# Minibinder design review: tail protein X

The target was tail protein X from Alphaproteobacteria.

Target sequence: MQTYKTKSGEVLDGLIYEVFGYCNDTALAAVYALNQNLADYGPVLPAGLTISLPDTIATTAPNTGTISLWD

Starting binder sequence: SELERLRARLLNLKTLIRVKYPDSPKAREFVAAVEEFAREVSEGRAERAARRLKEFLKSPGAEEFARRYSEYLREFLEDPERLAEIVRRAQ

Here is the predicted structure of the unmutated complex.
């Protein structure tokens, strides 16, 4: 488990992408599970939160079908 | 890619709502509305998708979601033509 200290106006999906290079629903679920009350801050995070991140995130198989906002 | 970043943003909202409101029927409707929004944008109906998501946020019982999440959703709701262009370029 590793930690990340947030910057003002940062969003969880963005910081996950910065740390791991991708962001999927598995990653988001894992981070919300590791961080009690994170959802209460909303999707935009205040500066100075310490976020616990898993060391690795399971990768879903690449989607080779239709390009979309939603798999 | 820009499309992947926008997708991650919607996935974040969906996951957050499920975590914060696990037993709320209105929250389940909100998640469904976000999912339908993403599908309609991907199918080339971004303006209609934005209008319908805005209508959901004005519906009775959605007041907390509108207060908390409208700013986060602004880029999706205020410029649907840009979203359509992003999807088209990714194809």
């Amino acid at each position: 488990m590793q930690t990340y200290k947030t910057k003002s106006g940062e969003v969880l999906d963005g910081l996950i992408y910065e740390v791991f290079g991708y962001c999927n629903d598995t990653a988001l679920a894992a981070v919300y599970a590791l961080n009690q009350n994170l959802a209460d801050y909303g999707p935009v995070l205040p500066a100075g939160l310490t976020i616990s991140l898993p060391d690795t995130i399971a990768t879903t198989a690449p989607n080779t079908g239709t390009i979309s906002l939603w798999d | 890619s820009e499309l992947e970043r926008l997708r991650a943003r919607l996935l974040n909202l969906k996951t957050l709502i499920r975590v914060k409101y696990p037993d709320s029927p209105k929250a389940r409707e909100f998640v469904a509305a976000v999912e339908e929004f993403a599908r309609e944008v991907s199918e080339g109906r971004a303006e209609r998708a934005a209008r319908r998501l805005k209508e959901f946020l004005k519906s009775p019982g959605a007041e907390e979601f509108a207060r908390r999440y409208s700013e986060y959703l602004r880029e999706f709701l205020e410029d649907p033509e840009r979203l359509a262009e992003i999807v088209r370029r990714a194809q």

Every structure and binding outcome described here was computed, and none was measured experimentally.

## Step 1: Lysine in place of Glu35

With lysine in place of the binder's Glu35, predicted binding appeared enhanced over the starting design. Both side chains lay against target Trp70 from helix 2, and binder Val34 now joined that contact. A better fit around the indole ring may explain the gain. The mutation was kept in the template, the best design so far and the basis for the next step.

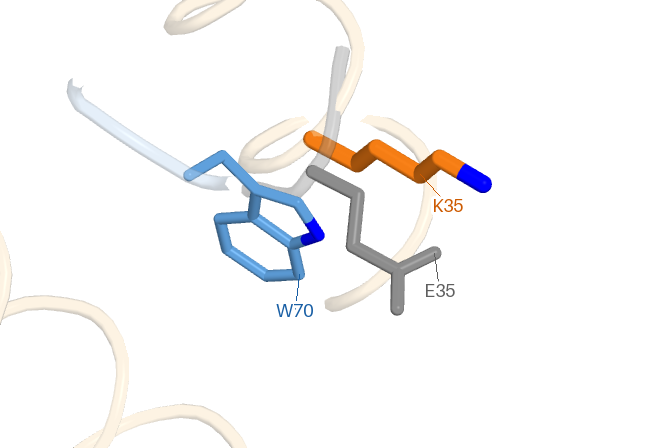
Lysine (orange) in place of Glu35 (gray), with target Trp70 in blue. Each close-up shows one of several predicted models, with close polar atoms joined by dashes; a bond that most other predictions lack is treated as absent in the text.

## Step 2: Arginine in place of Glu4, alanine in place of Arg7

For the binder carrying these two helix 1 mutations, modelled association was disfavored relative to the template. Glu4 had hydrogen-bonded to target Tyr17 and touched Ile67, whereas arginine only grazed target Tyr17 and Asn63. Alanine kept Arg7's contact with target Leu69. Neither mutation could be blamed alone, and both were dropped.

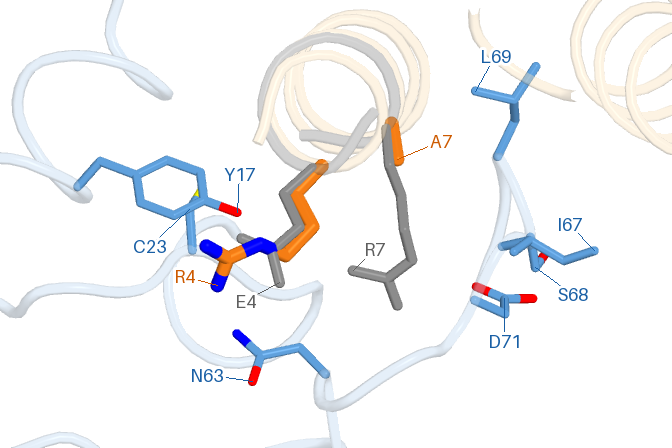
Arginine in place of Glu4 and alanine in place of Arg7, with target Tyr17, Asn63, Ile67 and Leu69.

## Step 3: Proline in place of Leu10

The proline variant was predicted to bind less avidly than the template. Leu10 had rested against target Leu69 and Trp70. Proline held neither, and binder Lys14, Val34 and Lys35 also lost Trp70. Lacking a backbone NH, proline probably disturbed helix 1 besides removing hydrophobic surface. New contacts with target Tyr17 did not compensate.

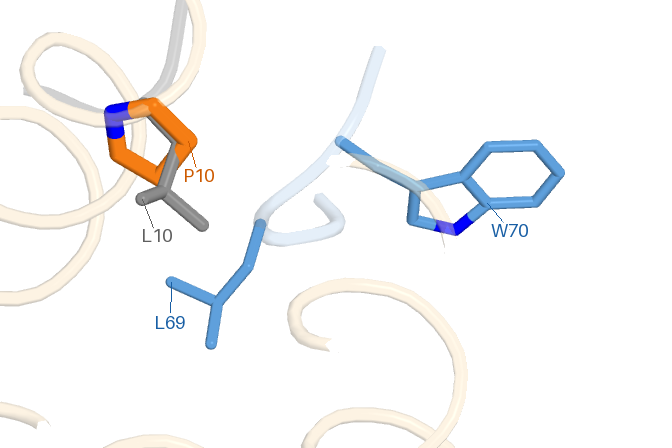
Proline in place of Leu10, with target Leu69 and Trp70.

## Step 4: Threonine in place of Asn12

In the presence of threonine at position 12, computed binding appeared diminished. From helix 1, Asn12 had hydrogen-bonded to target Asp13 and Tyr32. Threonine retained only the contact with target Leu28, and binder Tyr72 lost its own bond to Asp13. The shorter, branched side chain apparently could not bridge two partners as the amide had.

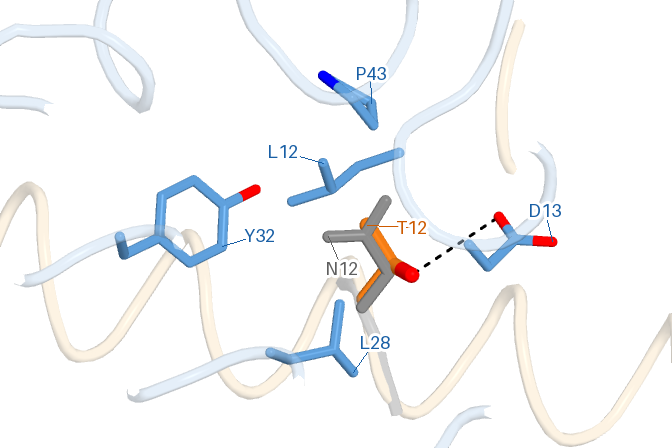
Threonine in place of Asn12, with target Asp13, Leu28 and Tyr32.

## Step 5: Valine in place of Leu3

For the binder carrying valine near the start of helix 1, predicted association was on par with the template. Leucine had reached target Ile67 and Leu69, while the shorter valine reached only Ile67. The lost contact seemed dispensable, but with nothing gained, Leu3 stayed.

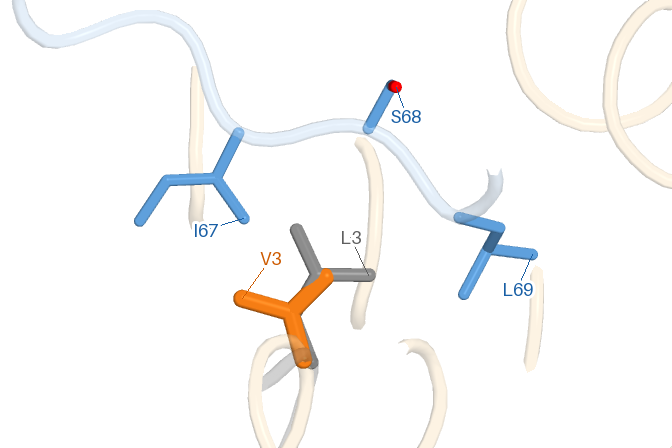
Valine in place of Leu3, with target Ile67, Ser68 and Leu69.

## Step 6: Histidine in place of Glu4

The histidine variant was expected to bind about as well as the template. It still touched target Ile67 and hydrogen-bonded to target Tyr17, now through its backbone. This suggested that the carboxylate was not essential, although Glu4 was retained.

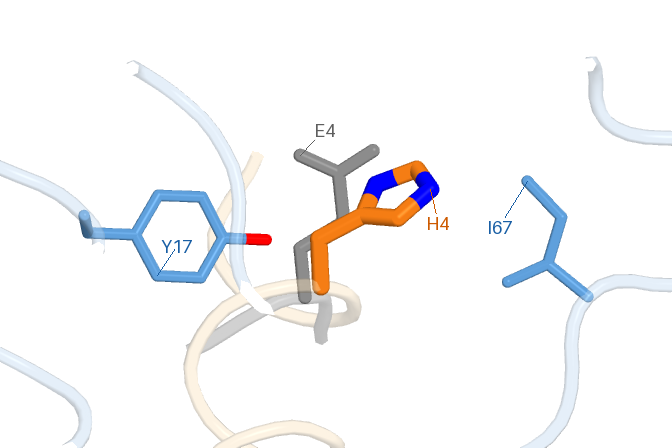
Histidine in place of Glu4, with target Tyr17 and Ile67.

## Step 7: Isoleucine in place of Thr15

With isoleucine at this helix 1 position, modelled binding appeared unaffected. Both branched side chains sat against target Leu28 and Tyr32, so exchanging a hydroxyl for more hydrocarbon brought no new partner. The template was unchanged.

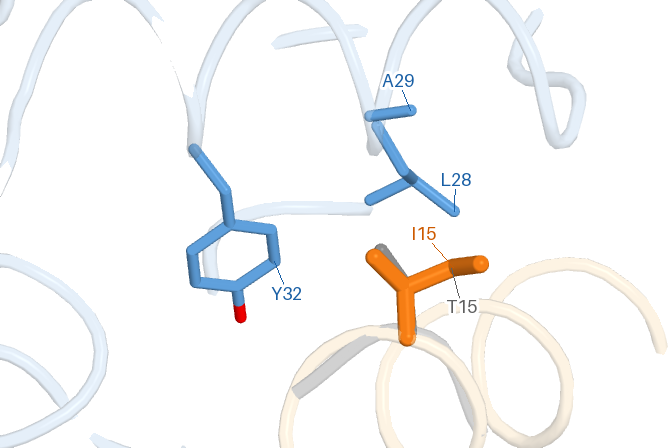
Isoleucine in place of Thr15, with target Leu28, Ala29 and Tyr32.

## Step 8: Alanine in place of Val19

For the binder carrying alanine late in helix 1, computed association roughly matched the template. Valine had contacted target Tyr32 and Ala39, but alanine only brushed Ala39. Binder Leu16 also lost Tyr32, while the backbone of binder Ser1 gained a hydrogen bond to target Tyr17. The losses may have been minor or offset. Val19 stayed.

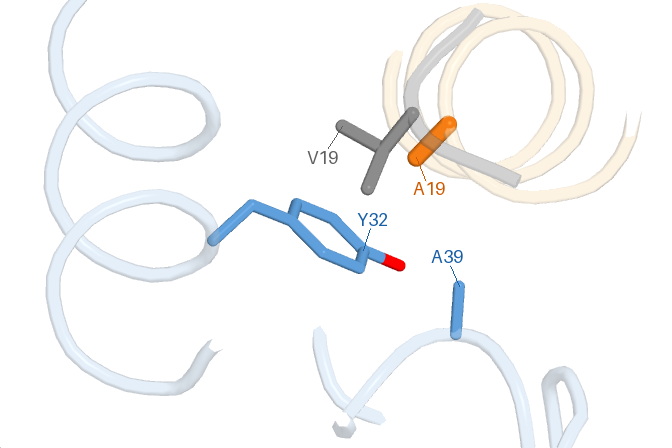
Alanine in place of Val19, with target Tyr32 and Ala39.

## Step 9: Valine in place of Leu11

The valine variant was predicted to bind less avidly than the template. Leucine had touched target Asn24, and valine added target Asp25 and Leu28, so the contacts did not explain the decline. Valine's lower helix propensity may have mattered in the middle of helix 1.

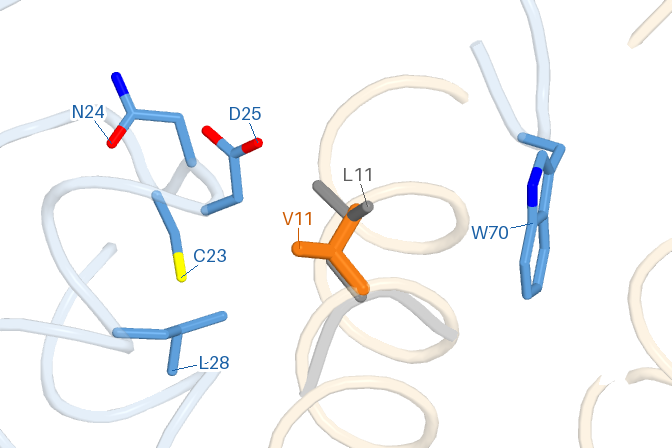
Valine in place of Leu11, with target Asn24, Asp25 and Leu28.

## Step 10: Lysine in place of Arg7

In the presence of lysine at position 7, predicted binding appeared unaffected. Arginine had lain against target Leu69, whereas lysine met target Trp70 and formed a salt bridge with Asp71. Binder Phe37 and Val41 gained Trp70, but binder Lys14 lost it and Leu3 left target Ile67 and Leu69. The exchanges seemed to cancel, and Arg7 stayed.

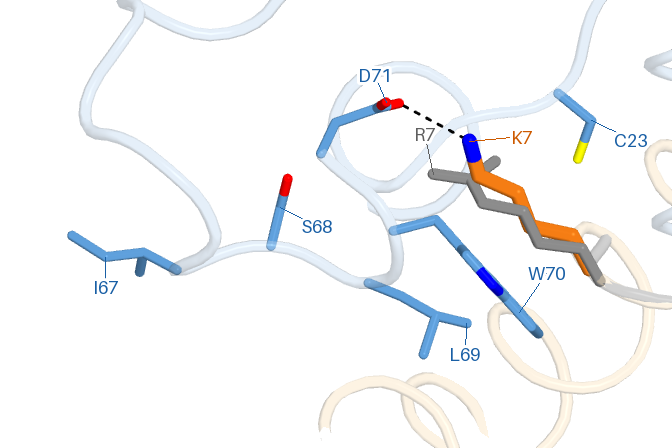
Lysine in place of Arg7, with target Leu69, Trp70 and Asp71.

## Step 11: Leucine in place of Glu4

For the binder carrying leucine at position 4, modelled association was favored over the template. Glutamate's hydrogen bond to target Tyr17 and contact with Ile67 gave way to packing against Tyr17, which binder Arg5 now touched too. Covering the aromatic ring plausibly outweighed the lost bond in this setting. Leu4 joined Lys35 in the template.

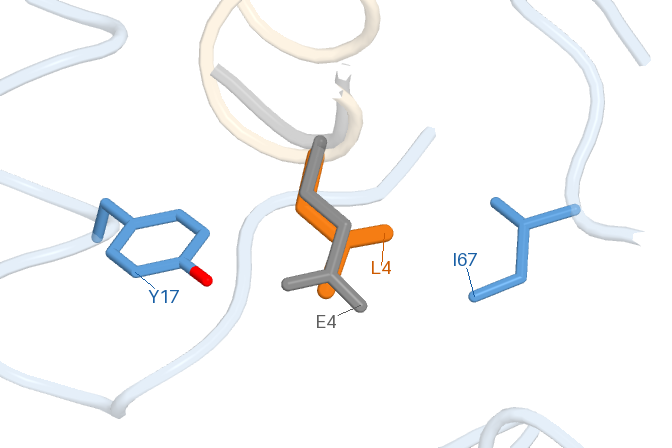
Leucine in place of Glu4, with target Tyr17 and Ile67.

## Step 12: Glutamine in place of Arg9

The glutamine variant was expected to bind less avidly than the template. Arg9, on helix 1, had lain against target Asp13 and formed a salt bridge with it. The shorter, neutral glutamine scarcely reached that residue, which pointed to the lost charge pair as the cause.

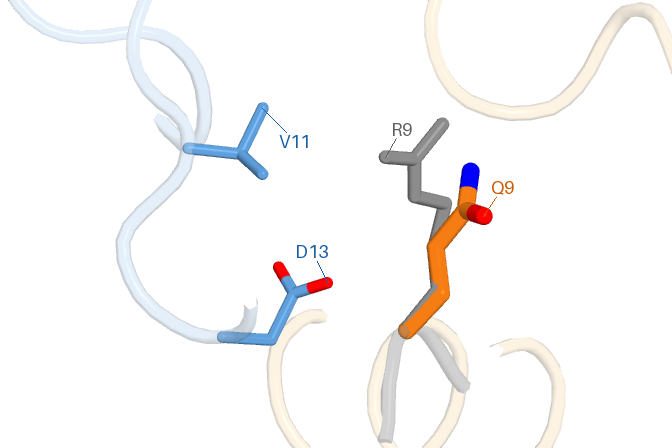
Glutamine in place of Arg9, with target Val11 and Asp13.

## Step 13: Tryptophan in place of Asn12

With tryptophan at position 12, computed binding appeared greatly diminished. The binder could no longer be placed reliably, leaving no new contacts to interpret. An indole was probably too large for the space among target Asp13, Leu28 and Tyr32 and, like threonine, unable to reproduce asparagine's hydrogen bonds.

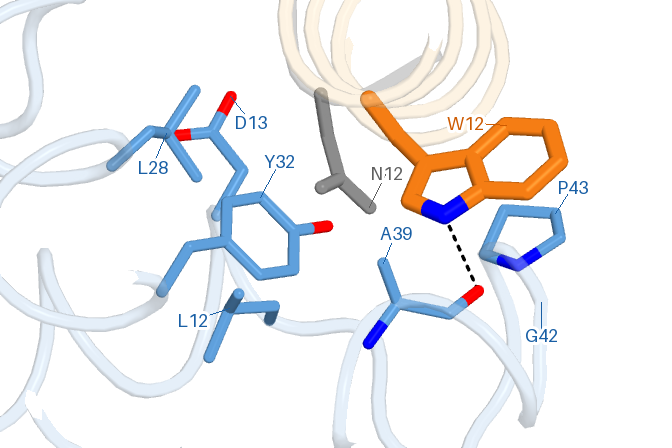
Tryptophan in place of Asn12, with target Asp13, Leu28 and Tyr32.

## Step 14: Isoleucine in place of Tyr69

For the binder carrying isoleucine at this helix 4 position, predicted association was strongly disfavored relative to the template. Tyrosine had rested on target Pro43, while isoleucine found no lasting partner. Aromatic faces pair well with proline rings, and isoleucine presumably lacked the shape and reach. A new contact between binder Leu6 and target Leu69 did not rescue it.

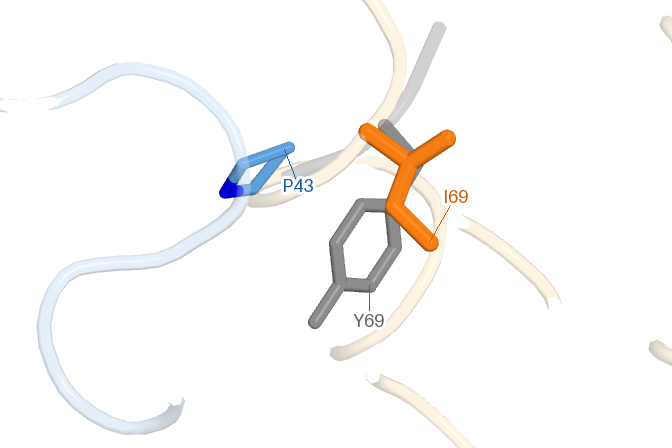
Isoleucine in place of Tyr69, with target Pro43.

## Step 15: Methionine in place of Thr15

The methionine variant was predicted to bind about as well as the template. It kept target Leu28 and Tyr32 and added Ala29, while binder Leu16 lost Tyr32. As with isoleucine here, extra hydrophobic bulk brought no evident benefit, and Thr15 remained.

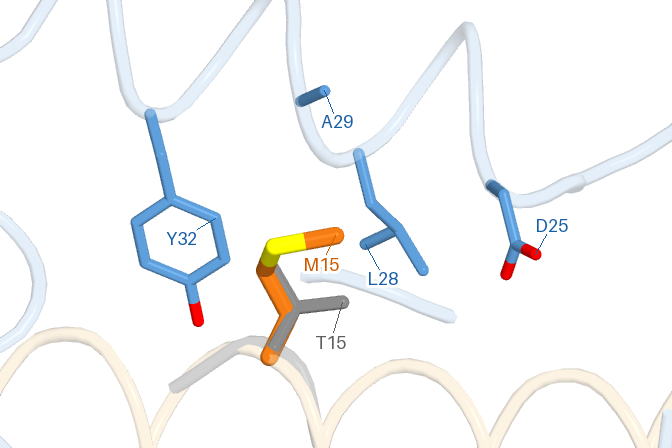
Methionine in place of Thr15, with target Leu28, Ala29 and Tyr32.

## Step 16: Isoleucine in place of Ser1, phenylalanine in place of Leu11

In the presence of both mutations, modelled binding appeared sharply diminished. At the binder's N-terminus, isoleucine lost serine's backbone hydrogen bond to target Tyr17. Phenylalanine kept leucine's contacts with target Asn24 and Asp25 and added Trp70. These changes did not readily explain so large a decline. Crowding by the ring was possible, but neither mutation was tested alone.

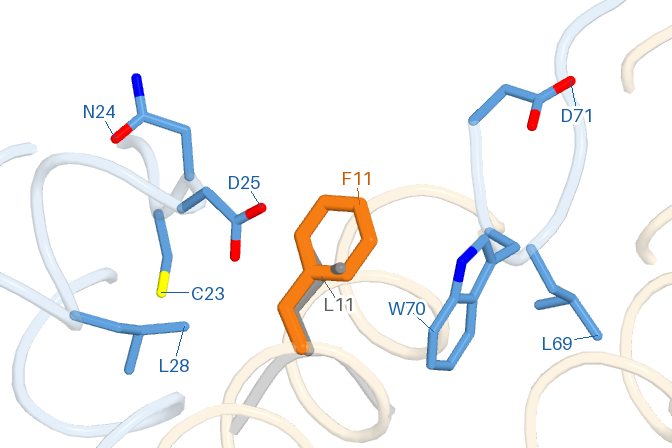
Phenylalanine in place of Leu11, with target Asn24, Asp25 and Trp70.

## Step 17: Asparagine in place of Ala8, arginine in place of Lys58

For the binder carrying this pair, computed association was favored over the template. On helix 1, asparagine kept alanine's contact with target Cys23 and added Asp13. Position 58, on helix 3, had no persistent target contact before or after.

Binder Arg7 exchanged a hydrogen bond to the target backbone at Ser68 for one at Cys23. Binder Leu11 and Tyr72 gained target Leu28 and Val44, respectively, while binder Arg5 left target Tyr17 and binder Lys14 lost a salt bridge to target Asp25. Position 8 lay at the interface, but its contribution was not isolated. Both mutations entered the template.

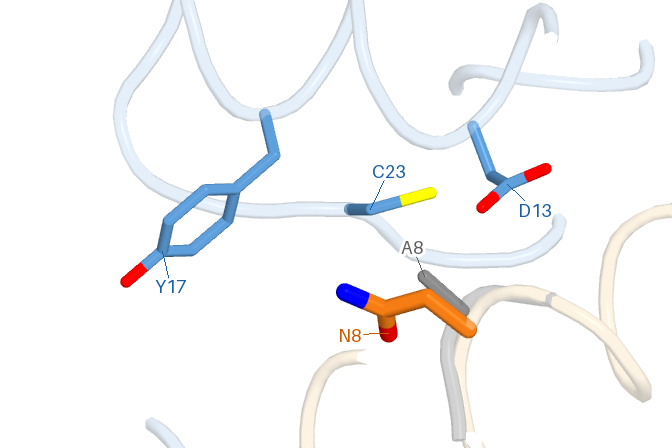
Asparagine in place of Ala8, with target Asp13, Tyr17 and Cys23.

## Step 18: Tyrosine in place of Leu16

The tyrosine variant was expected to bind less avidly than the template. From helix 1, both residues contacted target Tyr32, Ala39, Gly42 and Pro43, and tyrosine added a hydrogen bond to the Ala39 backbone. However, binder Asn8 lost target Asp13. The larger ring may have shifted the helix, though the contacts left the cause uncertain.

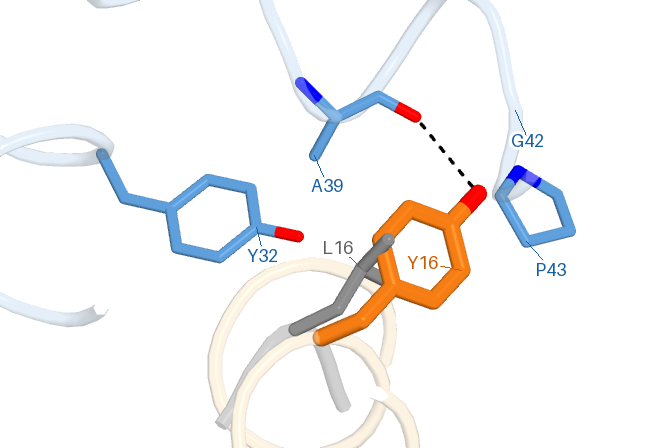
Tyrosine in place of Leu16, with target Tyr32, Ala39, Gly42 and Pro43.

## Step 19: Glutamate in place of Leu4

With glutamate restored at position 4, predicted binding appeared unaffected. Leucine had touched target Tyr17 and Ile67, and glutamate kept only Ile67. Leucine's advantage in step 11 may therefore have depended on the surrounding sequence, which had since changed. Leu4 stayed.

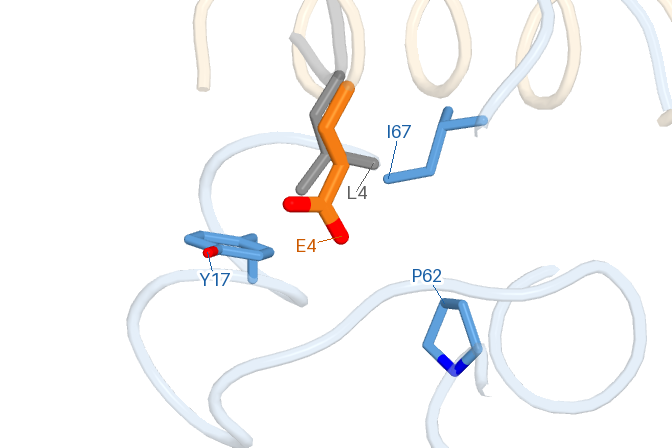
Glutamate in place of Leu4, with target Tyr17, Pro62 and Ile67.

## The resulting design

The best design carried leucine in place of Glu4, asparagine in place of Ala8, lysine in place of Glu35 and arginine in place of Lys58. It was predicted to bind far better than the starting design, and its interface was modelled with confidence.

Final binder sequence: SELLRLRNRLLNLKTLIRVKYPDSPKAREFVAAVKEFAREVSEGRAERAARRLKEFLRSPGAEEFARRYSEYLREFLEDPERLAEIVRRAQ

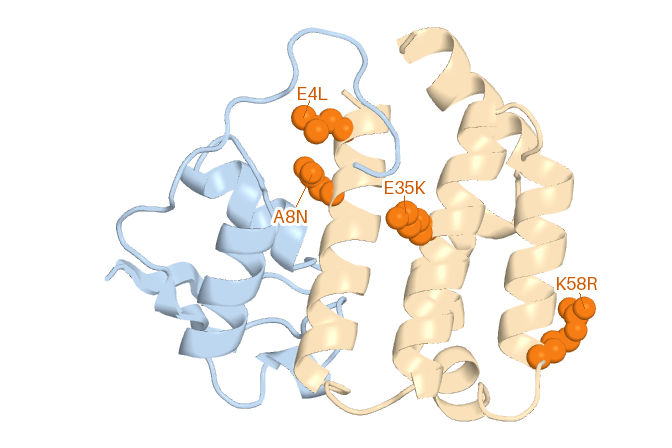
The final complex, with the target pale blue, the binder pale orange and the side chains that differ from the start as orange spheres.

## What this target wants from a binder

The predictions favored a closely fitted polar center around target Asp13. Binder Arg9 supplied a salt bridge, Tyr72 a hydrogen bond, and Asn12 a compact amide that also bonded to target Tyr32. Asn8 sat alongside them, though it was favored only as part of a pair with Arg58.

Around this center, the models favored nonpolar packing. The aromatic binder Tyr69 covered target Pro43, and binder Leu16 fitted between target Tyr32 and Pro43. Binder Leu11 lay against target Asn24, Asp25 and Leu28. Target Leu69 and Trp70 were held by binder Leu10 and helix 2, where lysine was preferred to glutamate at position 35.

Binder positions 3, 15 and 19 tolerated the nonpolar replacements tried, and position 7 accepted either arginine or lysine. Leucine at position 4 matched or bettered glutamate, depending on the template.

The predictions argued against proline at position 10, valine at 11, removing the charge at 9, replacing the amide at 12, tyrosine at 16 and losing the aromatic ring at 69. The paired mutations of steps 2 and 16 were also disfavored. Added contacts alone were a poor guide, since variants at positions 11 and 16 gained them while predicted binding fell.